Interviewer: Which surface of the target does this antibody cover?

Designer: The target is a KTSC domain-containing protein, and the antibody's variable domains cover a face made mostly of strands, along with the C-terminal tail. Hydrophobic side chains lie there among lysines and arginines.

Interviewer: The target sequence is: MQTLEINSRNISHVLYQHLLLTVVLRTGERFIYKLIEASTFKDFIDSADRDKFYRSHIEANKKFKRIQLFV

The starting heavy and light chains are: VH: EVQLVQSGAEVKKPGSSVKVSCKASGGTFSEAYISWVRQAPGQGLEWMGVIWVFMGDTDYAQKFQGRVTITADESTSTAYMELSSLRSEDTAVYYCARLPTDADPRPYTYWGQGTLVTVSS VL: NFMLTQPHSVSESPGKTVTISCTRSSGNIRSAGVQWYQQRPGSAPTTVIYRGNQRASGVPDRFSGSIDSSSNSASLTISGLKTEDEADYYCQSLGDGPVYLVFGGGTKLTVL

How should we read the results?

Designer: The structures and binding effects are all computed, and only experiments could confirm them. Numbering runs sequentially along each chain, with antibody residues marked heavy or light. Each mutant is compared with the parent, the best design so far.

Interviewer: What happens with heavy P100L and light G95Q?

Designer: Predicted affinity decreases. Heavy P100, in CDR-H3, rests against target F70 and shares a backbone hydrogen bond with it, while light G95 only grazes target R30. The mutant cannot be placed reliably on the target. Proline and glycine both influence loop shape, so either change could be responsible.

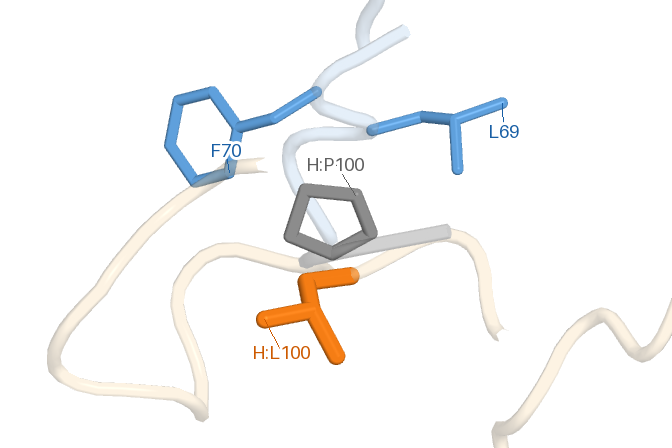
Heavy P100L is shown near target L69 and F70, with the old side chain gray, the new one orange and target residues blue. Throughout, dashed lines are the polar contacts of just the one model drawn; a bond that most other predictions lack is treated as absent in the text.

Interviewer: And heavy P100G with heavy D102E?

Designer: That is expected to be a weaker binder. In the parent, heavy D102 pairs its backbone with target Q68 and lies against target I67 and F70. The mutant's binding geometry is uncertain. Glycine may loosen a loop that proline holds in position, though this pair does not separate the changes.

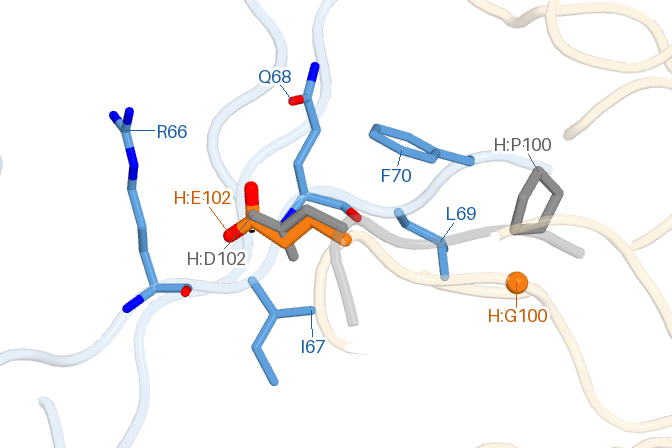
Heavy D102E and P100G appear beside target R66 through F70.

Interviewer: What about heavy P100W alone?

Designer: It gives a predicted loss, this time attributable to one position. No dependable model shows where the tryptophan goes. My inference is that proline's compact, rigid ring suits the backbone pairing with target F70 in a way that more hydrophobic bulk cannot replace.

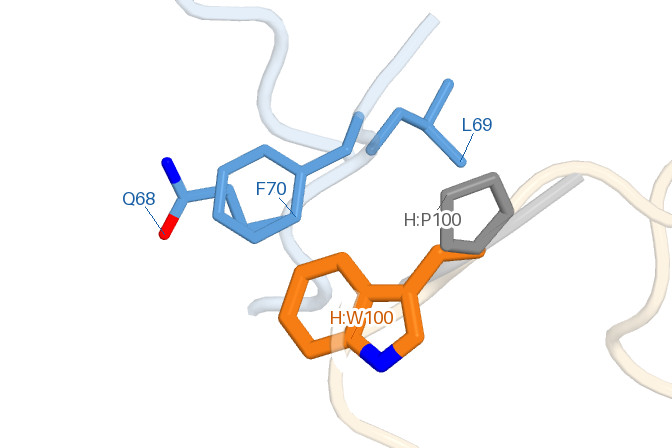
Heavy P100W is drawn with target Q68, L69 and F70.

Interviewer: How do heavy F54I, heavy D102E and light S31Y fare together?

Designer: Predicted affinity is about the same, so the parent stays. Neither residue at heavy 54 holds a consistent contact, and heavy E102 keeps the aspartate's interactions, including the backbone pairing with target Q68. Light S31 only brushes target G28, whereas the tyrosine reaches target S12 and R26, with no net benefit in this combination.

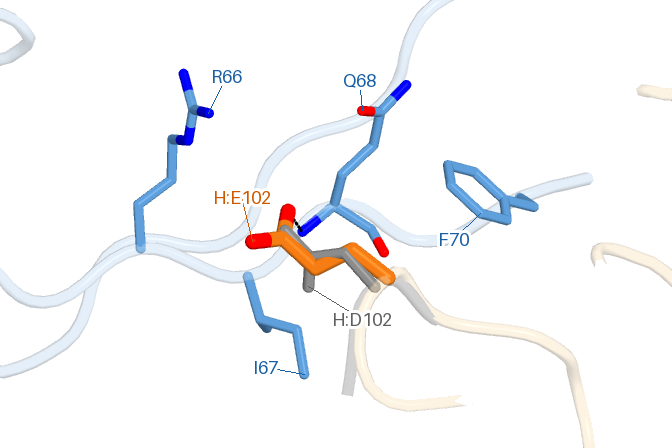
Heavy D102E is shown with target R66, I67, Q68 and F70.

Interviewer: Suppose heavy P100W comes with heavy T101G.

Designer: The pair is expected to reduce affinity. It removes both the proline against target F70 and the threonine side chain against target I67, and the new contacts cannot be assigned with confidence. A flexible neighbor apparently does not make the tryptophan acceptable.

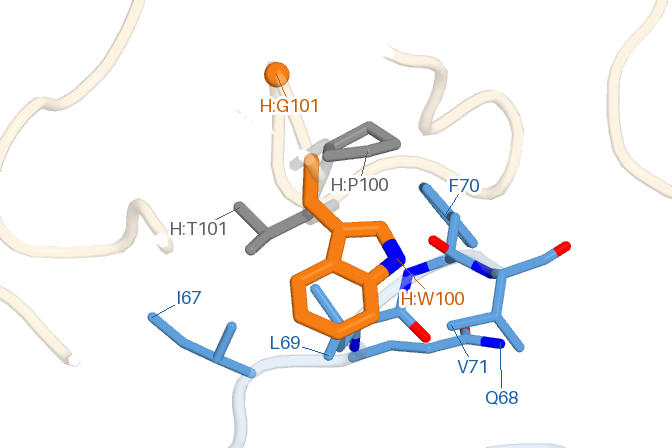
Heavy P100W and T101G are overlaid on the parent's pose beside target I67 through V71.

Interviewer: What do light S31Y and light A32Y do?

Designer: They bring a large predicted gain, and this mutant becomes the parent. In CDR-L1, light Y31 spreads over target S12, H13, V24 and R26, a patch that a broad ring can cover far better than serine. Light 32 goes from skimming target V71 to skimming target H13, R30 and V71.

Elsewhere, heavy Y33 meets target I67 and heavy W52 and F54 meet target K65, while heavy M55 leaves target L20 and heavy D102 leaves target F70. Since light S31Y also appears in a neutral combination, I cannot credit it alone. The tyrosines may together reseat the antibody.

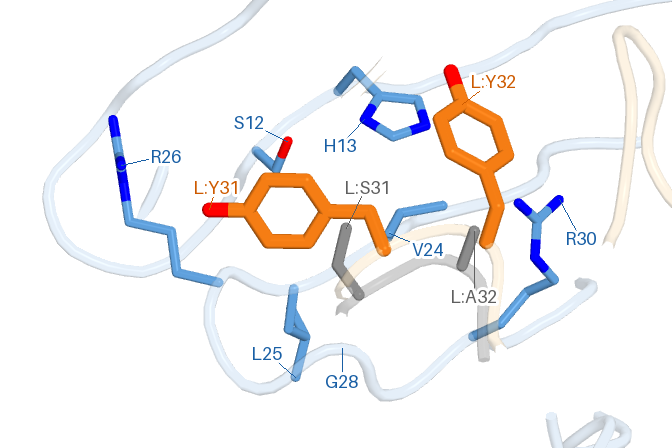
Light S31Y and A32Y are shown near target S12, H13, V24, R26 and R30, with the old binder laid onto the new pose.

Interviewer: Where do heavy W52F, M55D and A103F take that parent?

Designer: Predicted affinity increases, and all three are carried forward. In CDR-H2, heavy M55 simply lies against target K34, whereas aspartate forms a salt bridge with it. The smaller ring at heavy 52 keeps target K34 and I67 but gives up target L20 and K65. Heavy F103 settles on target I67, which alanine hardly reaches. Heavy E31 also gains contact with target K65, and light P98 with target I32. Charge pairing and added hydrophobic cover are both plausible contributors.

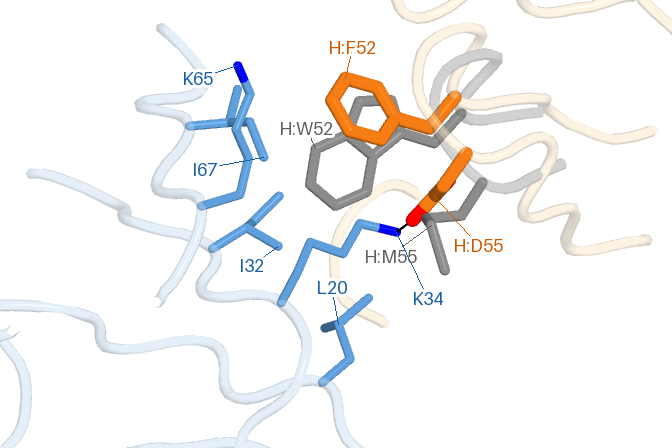
Heavy W52F and M55D appear with target L20, I32, K34, K65 and I67.

Interviewer: And light G97E?

Designer: It is expected to be a much weaker binder. Light G97, in CDR-L3, hydrogen-bonds through its backbone to target R30, and the mutant has no trustworthy bound arrangement. Glutamate might look attractive near an arginine, but the loop may need glycine's small size or backbone freedom.

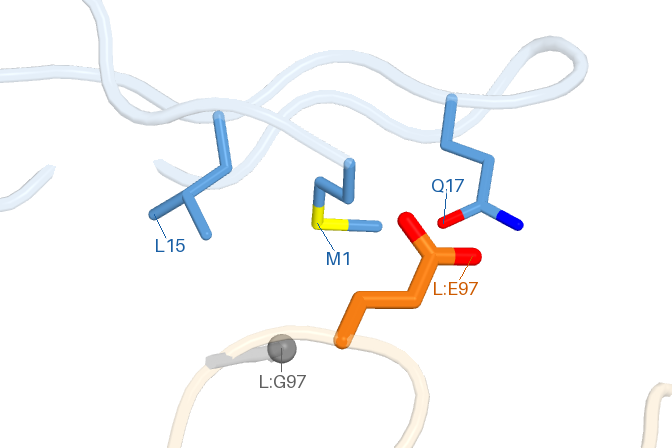
Light G97E is overlaid on the parent's pose near target M1, L15 and Q17.

Interviewer: What does light R30H do?

Designer: It leaves predicted affinity essentially unchanged and is not kept. The arginine makes only glancing contact with target R26, T27 and G28. Histidine hydrogen-bonds to the backbone of target R26 and sits against target G28, so closer contacts need not mean a predicted gain.

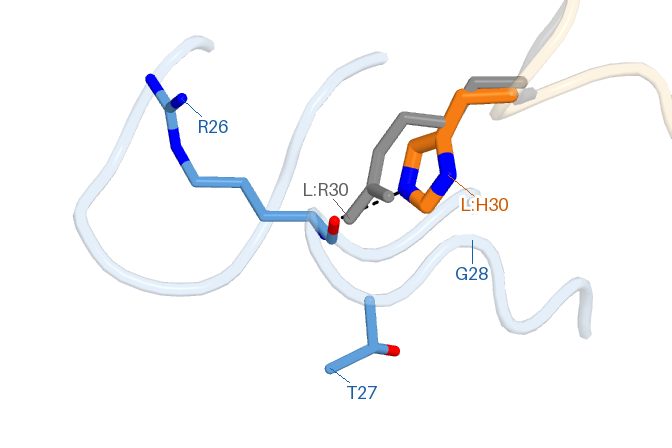
Light R30H is drawn beside target R26, T27 and G28.

Interviewer: How about heavy Y33L?

Designer: That is expected to enhance affinity, and it joins the parent. In CDR-H1, the tyrosine lies on target I32, while leucine lies on target I67. Heavy F52 now reaches target L20 and heavy F54 reaches target K34. In exchange, heavy E31 loses its packing against target K65, heavy T101 leaves target L69, and light P98 loses a backbone hydrogen bond to target R30. The smaller aliphatic side chain may let the neighboring rings fit better.

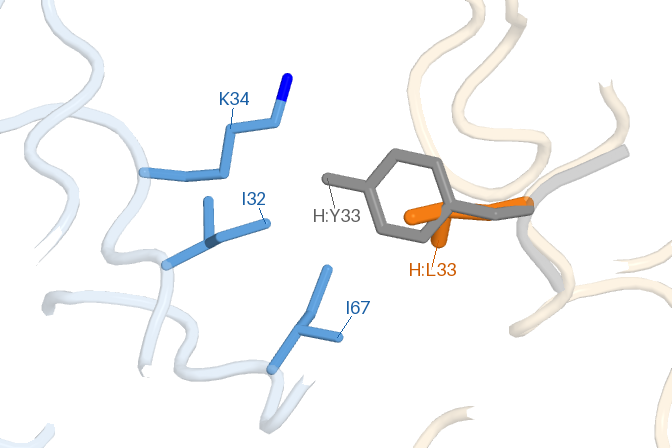
Heavy Y33L is shown with target I32, K34 and I67.

Interviewer: What comes of heavy F52Y with light L94I?

Designer: A predicted loss, although both changes are conservative. Heavy Y52 retains target L20 but loses target K34 and I67. Light I94 retains target R30 and V71 but loses target L69. Some contacts form elsewhere, but others go, including the salt bridge from heavy D57 to target K34. The added hydroxyl, the altered branching or both may disturb a close fit.

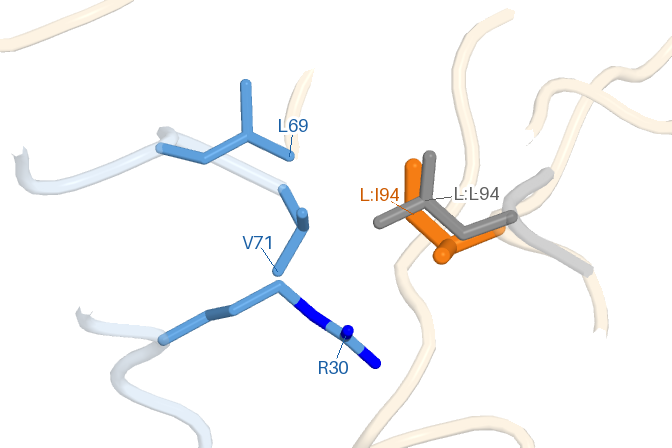
Light L94I appears beside target R30, L69 and V71.

Interviewer: And light Y31L, G33K and R51Y together?

Designer: The mutant is expected to bind about as well as the parent, which stays. Light L31 keeps only target S12 and R26 from the tyrosine's patch and loses a backbone hydrogen bond to target R30. Light 33 trades a faint touch on target V71 for contact with target G28. Light Y51 keeps target F70 but releases target V71, which heavy L99 and P100 pick up. Gains and losses may cancel.

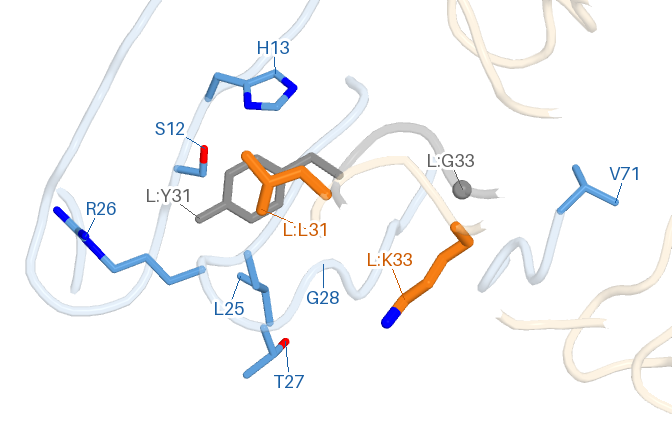
Light Y31L and G33K are drawn with target S12, H13, R26, G28 and V71.

Interviewer: What about heavy V53L, T101S and D102Y?

Designer: Predicted affinity decreases sharply. Heavy 53 has no stable contact before or after. Serine at heavy 101 loses the threonine's hold on target I67 and only grazes target Q68 and F70. Heavy Y102 keeps the backbone pairing with target Q68 and reaches target F70, but lacks aspartate's additional hydrogen bond to the target Q68 backbone. Heavy L33 and F103 also leave target I67, though heavy F54 moves onto it. Poorer cover of that isoleucine and the missing bond may both matter.

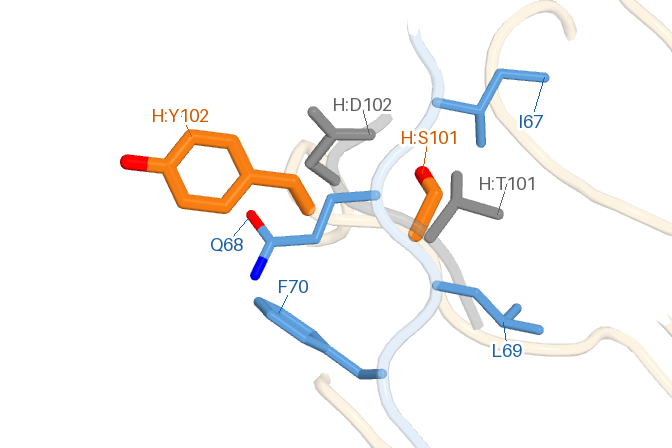
Heavy D102Y and T101S are shown along target I67, Q68, L69 and F70.

Interviewer: How do heavy F54I, heavy D55N and light L94T turn out?

Designer: They give a large predicted loss. Neutral heavy N55 loses the salt bridge to target K34, and heavy I54 keeps that lysine but loses target K65. Light T94 adds a hydrogen bond to target R30 but no longer reaches target L69. Heavy L33 and F52 also come off target I67. The lost charge is a reasonable suspect, but so is the thinner hydrophobic contact.

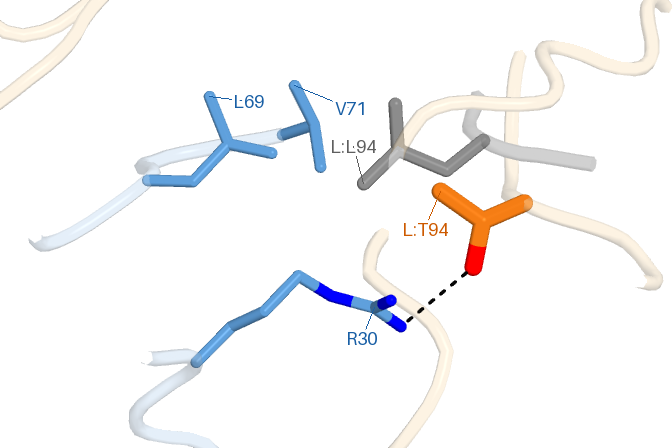
Light L94T is drawn with target R30, L69 and V71.

Interviewer: What happens with heavy E31Q and light P98W?

Designer: They are expected to reduce affinity greatly. The salt bridge from heavy E31 to target K65 becomes a hydrogen bond with glutamine. Light P98 touches target M1, L20 and I32, whereas tryptophan loses target M1, and heavy F52 slips off target L20. Either the missing charge or a reshaped CDR-L3 could account for it.

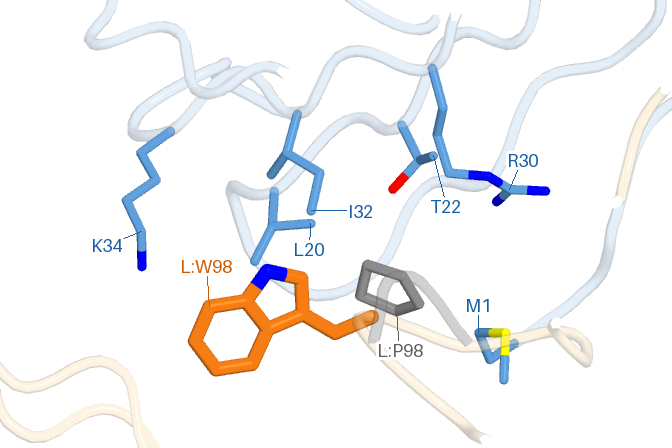
Light P98W appears among target M1, L20, T22, R30, I32 and K34.

Interviewer: Which design comes out best overall?

Designer: The one carrying light S31Y and A32Y with heavy Y33L, W52F, M55D and A103F. It is expected to be a much stronger binder than the start, and its interface is modelled with confidence. Its sequence is: VH: EVQLVQSGAEVKKPGSSVKVSCKASGGTFSEALISWVRQAPGQGLEWMGVIFVFDGDTDYAQKFQGRVTITADESTSTAYMELSSLRSEDTAVYYCARLPTDFDPRPYTYWGQGTLVTVSS VL: NFMLTQPHSVSESPGKTVTISCTRSSGNIRYYGVQWYQQRPGSAPTTVIYRGNQRASGVPDRFSGSIDSSSNSASLTISGLKTEDEADYYCQSLGDGPVYLVFGGGTKLTVL

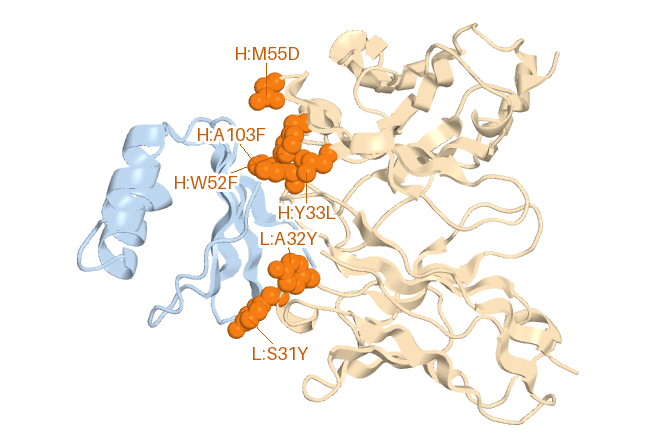
The whole final complex is shown with the target pale blue, the binder pale orange and side chains that differ from the start as orange spheres.

Interviewer: So what does this target want from a binder?

Designer: The predictions favor a CDR-H3 that pairs its backbone with target Q68 and F70, using proline at heavy 100 and an acidic residue at heavy 102. They favor nonpolar cover of target I67 from heavy L33, F52, T101 and F103, with leucine preferred to tyrosine at heavy 33. Acidic side chains answer the nearby lysines: heavy D55 and D57 for target K34, and heavy E31 for target K65.

On the light chain, they favor tyrosines at 31 and 32 together, the first covering the patch around target H13 and V24, although leucine at light 31 is tolerated in one combination. They also favor light L94 against target R30, L69 and V71, and light P98 against target L20 and I32.

The clearest things to avoid are tryptophan at heavy 100 and glutamate in place of light G97. Neutralizing the acids that face the lysines, or uncovering target I67, also tends to accompany predicted losses, though that evidence comes from combined changes.